User: The target is a type II toxin-antitoxin system RelE/ParE family toxin from Nocardioidaceae.

Target sequence: MSVDLTEAVDYYRSIDADLPMRFADSYAQAVQQVWAHPTAIAEYLPGWRRVLLRTFPYLLVYAVDDEQIHVVGLFHTRRNPEFIKQTVGSRGDR

Starting minibinder: QDKDKDFILALVKLKFTEIAAFFKSKKQKEEVFKIIEALKKVDYKFLEKLYEKLVKNPDKLNDVDDLKKLIKEVEKDN

Co-folded model of the target and the binder:
């Protein structure tokens, strides 16, 4: 299951008051990187790509379809690769 | 407090970024990030109302103009 962004921010708030904004910035930077270079990163699975967030242990998983970006979700880097693969595959025809 | 404002601003930034990821235009995405920067100047109550509206009907937010309309709604309610 992909990370709920609200729950992640709540978690980081409980650790340090500065972490929520740093997490939001890291997420935004990953999205901006993907937007600037949609196909620069090789596919992780057929049709799906991933990029690591800076300073936080998460992977942004996304697809590119006719220059349109579809974000699948965010996954903690310790997740089993088979779990990520099953989650991505179940999203089907996008 | 500043902590509460920073928390709600982080939520708003995350939600705007999530929505903007589906926009077709680099120009619209850049405009969203300019709006996020401007939102750093508004008070906590404004951000709280904005976040409530953002999560209520996310499927209706398909371009920058939709986000601007939502901001205008919050301004009017103040």
């Amino acid at each position: 299951m992909s990370v709920d962004l609200t729950e992640a921010v709540d978690y980081y708030r409980s650790i340090d008051a500065d972490l929520p904004m740093r997490f939001a910035d890291s997420y935004a930077q990953a999205v901006q990187q993907v937007w600037a270079h949609p196909t620069a990163i090789a596919e992780y699975l057929p049709g799906w790509r991933r990029v690591l967030l800076r300073t936080f242990p998460y992977l942004l998983v996304y697809a590119v379809d006719d220059e349109q970006i579809h974000v699948v979700g965010l996954f903690h880097t310790r997740r089993n690769p088979e779990f990520i693969k099953q989650t991505v595959g179940s999203r089907g025809d996008r | 407090q500043d902590k509460d404002k920073d928390f709600i601003l982080a939520l708003v930034k995350l939600k705007f970024t999530e929505i903007a990821a589906f926009f077709k235009s680099k120009k619209q995405k850049e405009e969203v990030f300019k709006i996020i920067e401007a939102l750093k100047k508004v008070d906590y109550k404004f951000l709280e109302k904005l976040y409530e509206k953002l999560v209520k009907n996310p499927d209706k937010l398909n371009d920058v103009d939709d986000l601007k309309k939502l901001i205008k709604e919050v301004e009017k309610d103040n």

Reply: All structures and binding effects here are computed predictions, not measurements.

User: Binder F7, in the first helix, lies against target V9, D10, R13 and P20. Does F7->M give better affinity than the starting design has?

Reply: Yes, predicted affinity is better, and this variant becomes the incumbent, the best design so far. M7 keeps only V9 and R13; its flexible chain may settle between them more easily than phenylalanine.

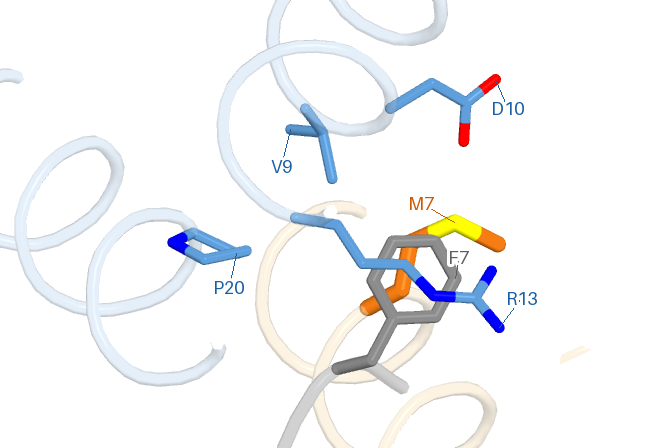
F7->M beside target V9, D10, R13 and P20, with the old side chain gray, the new one orange and target residues blue. Each close-up shows one of several predicted models, with close polar atoms joined by dashes; the text goes by what most predictions agree on, which may be fewer bonds.

User: Binder A10 touches target P20 and M21, and binder A21 touches target I69. Would I regret ordering A10->K/A21->E?

Reply: Probably; predicted binding gets far worse, with no reliable placement on the target. Both swaps put long, charged side chains against nonpolar surface, and either could be responsible.

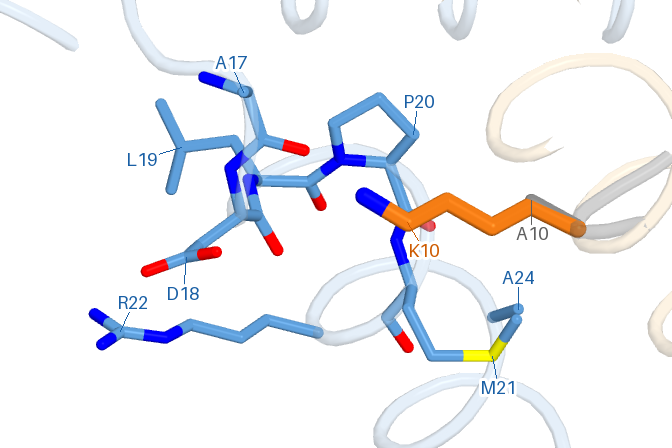
A10->K laid onto the earlier design's pose, near target D18, P20, M21 and A24.

User: Binder E18 grazes target Y27 and V71. In the following loop, K24 pairs with target D66 and touches Q68, while S25 has no lasting contact. Does E18->W/K24->R/S25->A weaken or strengthen binding?

Reply: It greatly weakens predicted binding, leaving no trustworthy pose. Tryptophan's bulk is a plausible cause, but the swaps cannot be separated.

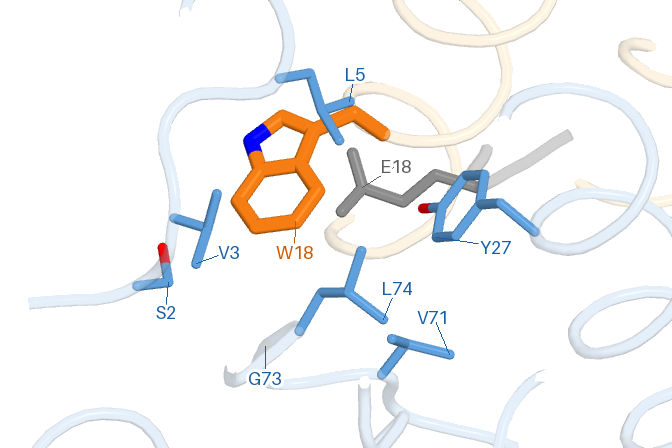
E18->W near target L5, Y27, V71 and L74.

User: Binder A21 rests against target I69. Which binds more tightly, the A21->F variant or the incumbent?

Reply: The incumbent, by a wide predicted margin. The variant has no dependable bound structure, so there are no contacts to explain why.

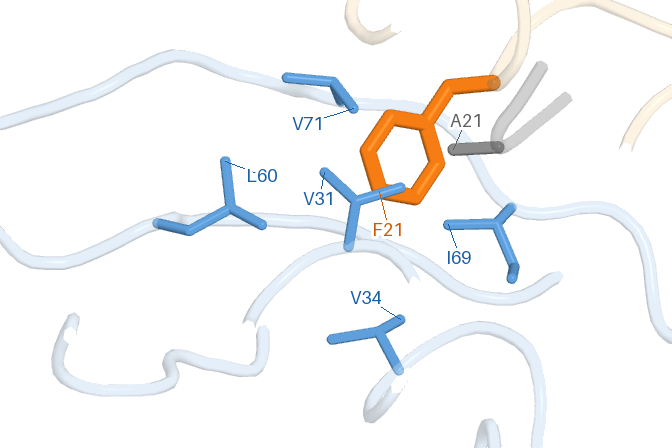
A21->F near target V31, V34, L60, I69 and V71.

User: Binder A10 sits against target P20 and M21. Should I expect A10->Y to leave binding intact or change it?

Reply: Expect a large change for the worse, with no convincing pose. Together with the lysine variant, this suggests that the helix passes too close to the target here for a large side chain.

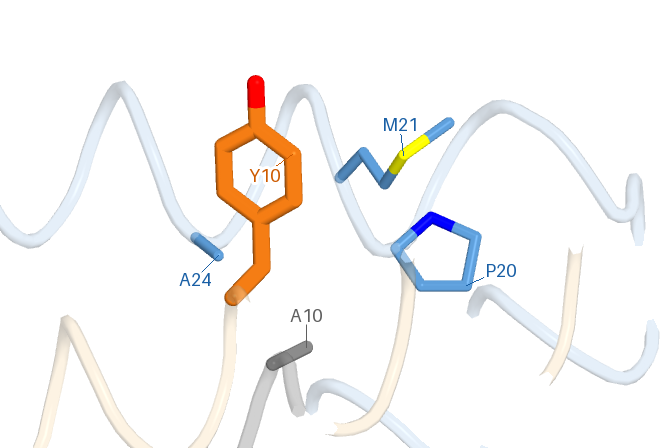
A10->Y beside target P20, M21 and A24.

User: Binder M7 contacts target V9 and R13. In the model, does M7->Y tighten or loosen the complex?

Reply: It tightens the modelled complex and becomes the incumbent. Y7 keeps both contacts and hydrogen-bonds to target D10. Its hydroxyl probably suits this partly polar patch, offering something both phenylalanine and methionine lack.

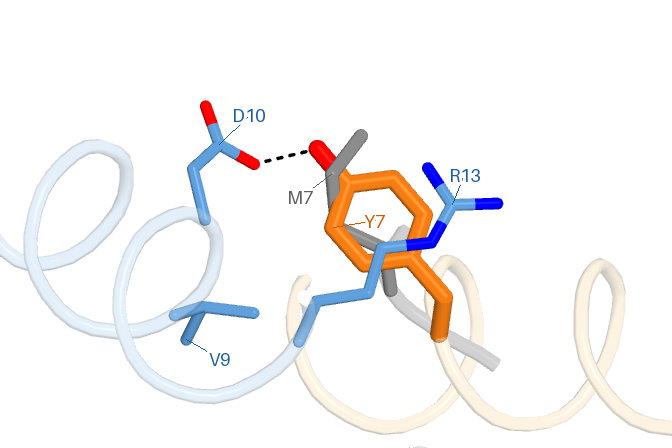
M7->Y beside target V9, D10 and R13.

User: Binder F23, in the loop, only brushes target W35. Does F23->W give better affinity than the incumbent has?

Reply: No, predicted affinity is about equal, so the incumbent stays. W23 makes no consistent target contact, suggesting that this position contributes little.

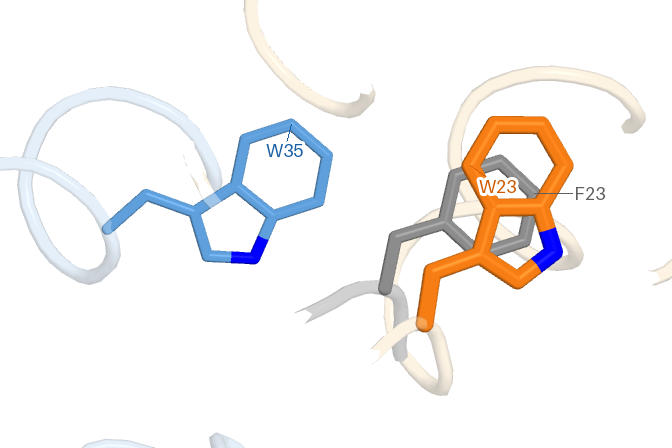
F23->W near target W35.

User: Binder E18 now lightly touches target L5 and Y27. Is E18->L an order I'd regret?

Reply: Probably; predicted binding gets worse. L18 meets target M1 and V71, which looks reasonable for leucine, so the contacts don't explain the loss.

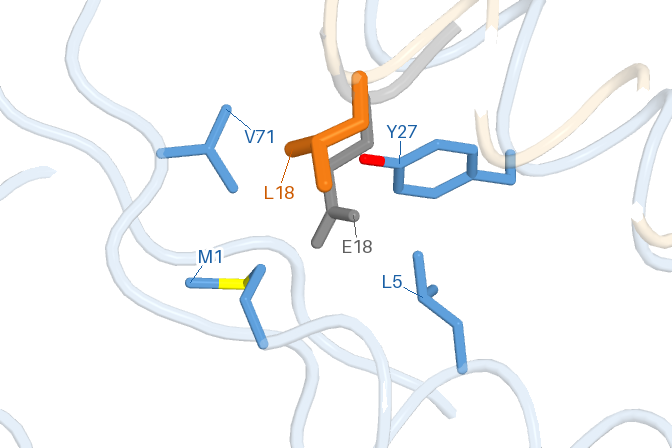
E18->L among target M1, L5, Y27 and V71.

User: Binder K3, at the start of the first helix, touches target A17. Does K3->P weaken or strengthen binding?

Reply: It strengthens predicted binding and is carried forward. P3 touches the same residue. Proline often fits the first turn of a helix, so the benefit may come from steadying the binder's backbone.

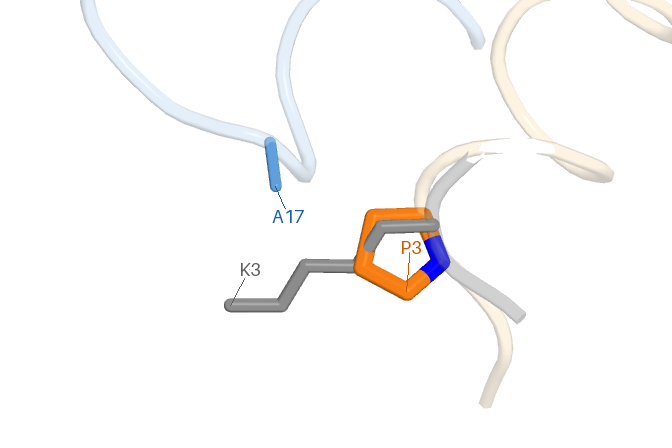
K3->P beside target A17.

User: Binder A21 now touches target V71. With Y7 and P3 in place, which binds more tightly, the A21->F variant or the incumbent?

Reply: Neither; they look equivalent in the predictions, and A21 stays. F21 reaches target V31, W35 and V71, but binder T17 loses target A28 and binder K24 loses Q68, perhaps cancelling the gain. The same swap was very damaging earlier, so its effect seems to depend on the surrounding sequence.

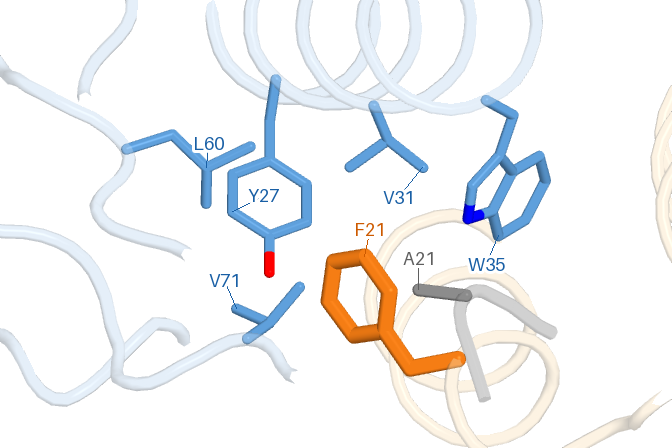
A21->F among target Y27, V31, W35, L60 and V71.

User: Binder L14, midway along the first helix, nestles among target L5, F23, A24 and Y27. Should I expect L14->W to leave binding intact?

Reply: No, expect it to be far worse, with no credible pose. Leucine probably fills this hydrophobic pocket already, leaving no room for tryptophan.

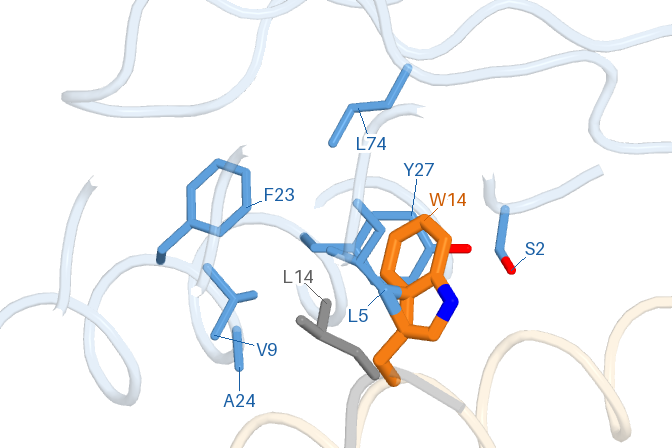
L14->W among target L5, V9, F23, A24 and Y27.

User: At the end of that helix, binder A21 touches target V71 and binder F22 touches target H70. Does A21->Q/F22->G tighten or loosen the complex?

Reply: It tightens the modelled complex, giving a new incumbent. Q21 hydrogen-bonds to target Y27 and contacts W35 and V71. G22 has no lasting contact, and binder T17, K24 and Y51 lose their links to target A28, Q68 and T6, respectively. Glutamine's reach may help, or glycine may ease the turn into the loop; neither swap is isolated.

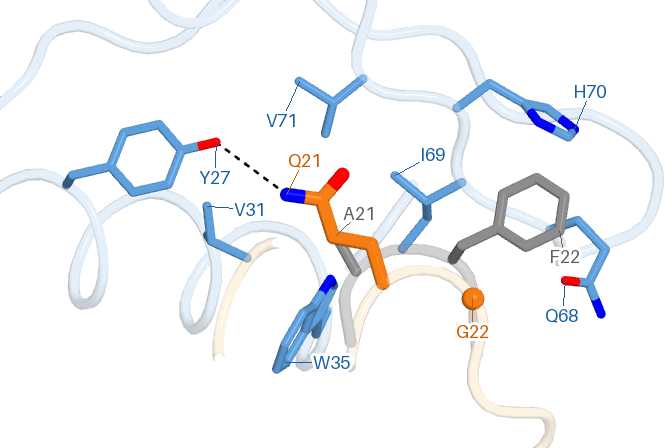
A21->Q/F22->G near target Y27, W35, H70 and V71.

User: Binder L11 lies against target T6 and V9. Does L11->I give better affinity than the incumbent has?

Reply: No, predicted affinity is poorer. I11 keeps V9 but trades T6 for M1. Binder Y7 and L14 pick up target P20 and V9, yet L14 loses F23, binder E18 loses L5, and binder D6 approaches the like-charged target D18. Isoleucine's branching near the backbone may shift the helix unfavorably.

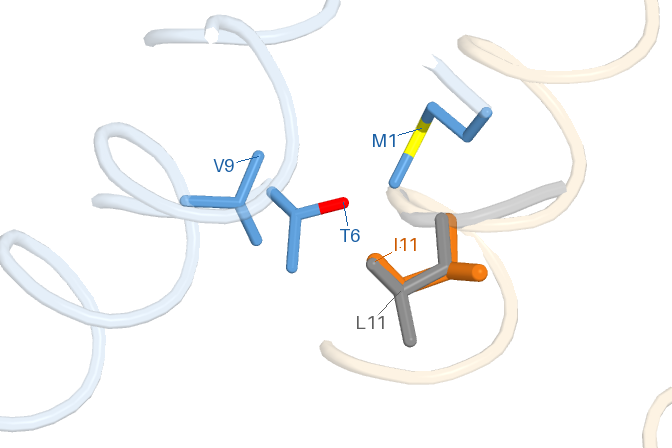
L11->I beside target M1, T6 and V9.

User: Binder D4 forms a salt bridge with target R13. Would I regret ordering D4->E?

Reply: Not really; predicted binding is about the same, and D4 stays. E4 keeps the salt bridge, so either acidic side chain seems to serve.

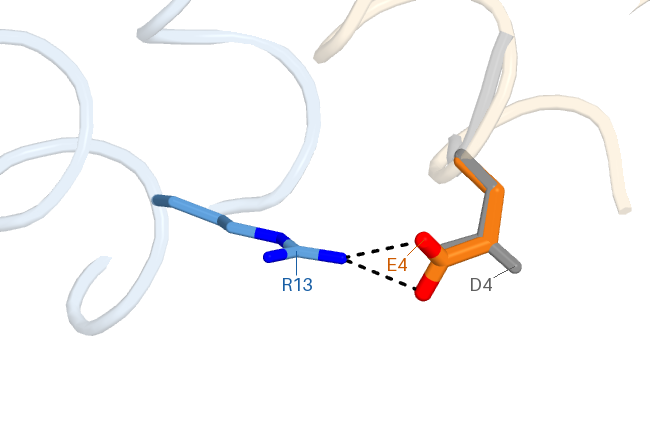
D4->E beside target R13.

User: Binder D4 pairs with target R13, while binder Q21 hydrogen-bonds to target Y27 and touches W35 and V71. Does D4->E/Q21->F weaken or strengthen binding?

Reply: It weakens predicted binding. The salt bridge survives, and F21 contacts target V31, I69 and V71, giving up Y27 and W35. Since D4->E alone is neutral, those losses are the likelier cause.

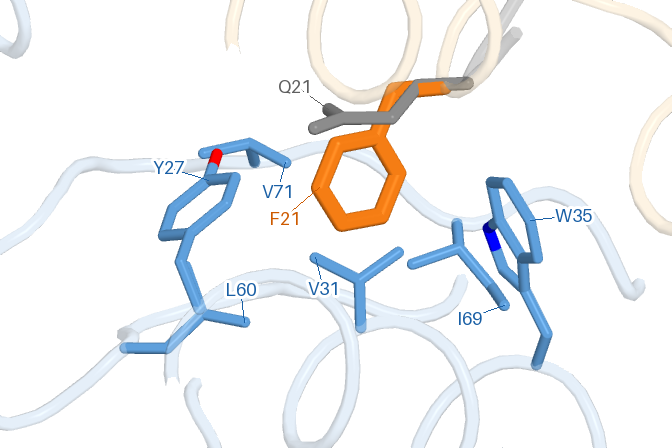
Q21->F among target Y27, V31, W35, I69 and V71.

User: Binder K13 touches target A24 and forms a salt bridge with D25. Binder T17 touches target Y27 and V31, and Q21 meets Y27, W35 and V71. Which binds more tightly, K13->I/T17->I/Q21->F or the incumbent?

Reply: The variant is predicted to, and it takes over. I13 lies against target M21 and A24, I17 against Y27, A28, V31 and W35, and F21 against V31, W35, I69 and V71. Binder D6 and K26 gain target M21 and A36, and binder K40 now pairs with D25. The new side chains plausibly form a continuous hydrophobic face, though none can be credited alone.

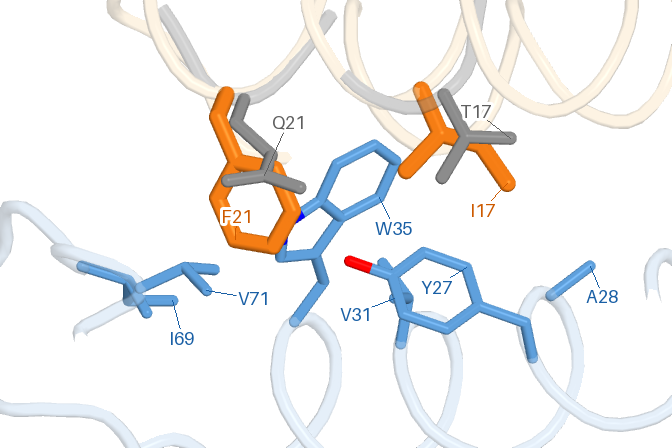
T17->I and Q21->F against target Y27, A28, V31, W35, I69 and V71.

User: Binder D6 touches target M21. Should I expect D6->R to leave binding intact or change it?

Reply: Expect it to stay intact, so the incumbent holds. R6 keeps M21 and adds target A17 and a salt bridge with D18. Water may compete for such a charge pair, limiting its value.

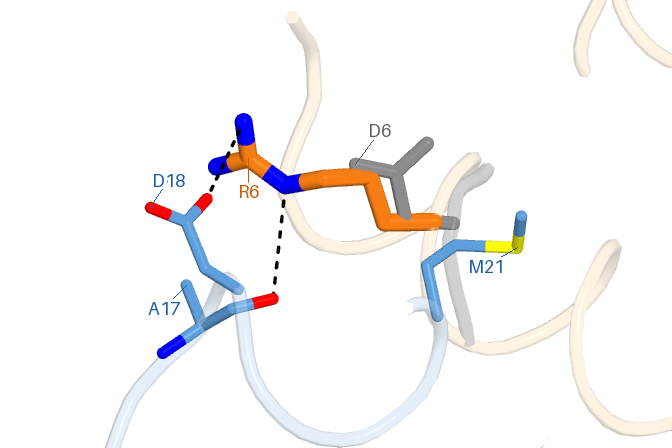
D6->R beside target A17, D18 and M21.

User: In the second helix, binder K29 touches target W35, and F33 touches A28, Q32 and W35. Does K29->F/F33->W tighten or loosen the complex?

Reply: It loosens the modelled complex. F29 contacts target V31 and W35, and W33 contacts A28, V31 and Q32. Binder K26 gains W35 but loses its hydrogen bond to the target A36 backbone, while binder I17 and A20 lose W35. The larger rings may crowd out existing packing.

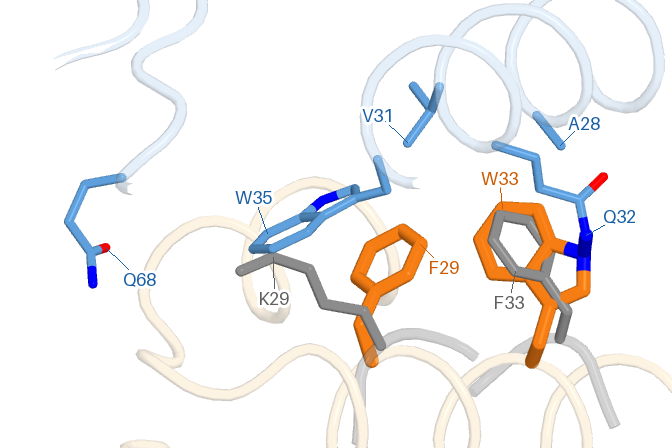
K29->F/F33->W near target A28, V31, Q32 and W35.

User: Binder F33 rests on target A28, Q32 and W35. Does F33->M give better affinity than the incumbent has?

Reply: No, predicted affinity is about equal, and F33 stays. M33 keeps those contacts and adds target V31, while binder L11 loses T6. An aromatic ring appears unnecessary here.

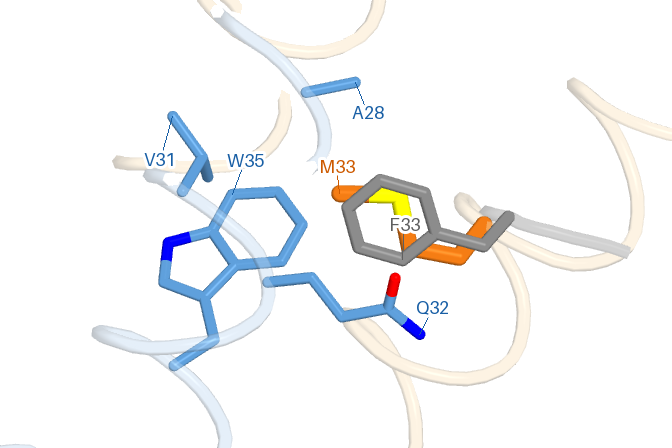
F33->M against target A28, V31, Q32 and W35.

User: Which design comes out best overall?

Reply: The one carrying K3->P/F7->Y/K13->I/T17->I/A21->F/F22->G. It is predicted to bind far better than the start, with a confidently modelled interface.

Final sequence: QDPDKDYILALVILKFIEIAFGFKSKKQKEEVFKIIEALKKVDYKFLEKLYEKLVKNPDKLNDVDDLKKLIKEVEKDN

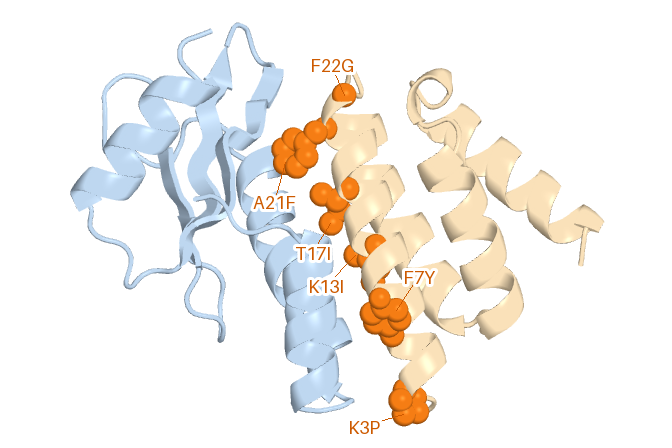
The final complex, with the target pale blue, the binder pale orange and side chains that differ from the start as orange spheres.

User: What does this target want from a binder?

Reply: The predictions favor a largely hydrophobic first helix: small alanine at binder position 10 against target P20 and M21, leucine at 11 against T6 and V9, and leucine at 14 in the pocket by F23 and Y27. They favor I13, I17 and F21 as a set, covering the target from M21 to W35 and on to V71. Phenylalanine at 21 brings no predicted gain without those partners.

Near the binder's N-terminus, they favor proline at 3, an acid at 4 for target R13, and tyrosine at 7 for D10. In the second helix, phenylalanine or methionine at 33 covers target A28, Q32 and W35.

They argue against bulk at binder positions 10 and 14, isoleucine at 11, leucine in place of E18, and enlarging 29 and 33 together. Extra contacts, even a new salt bridge, do not by themselves improve predicted binding.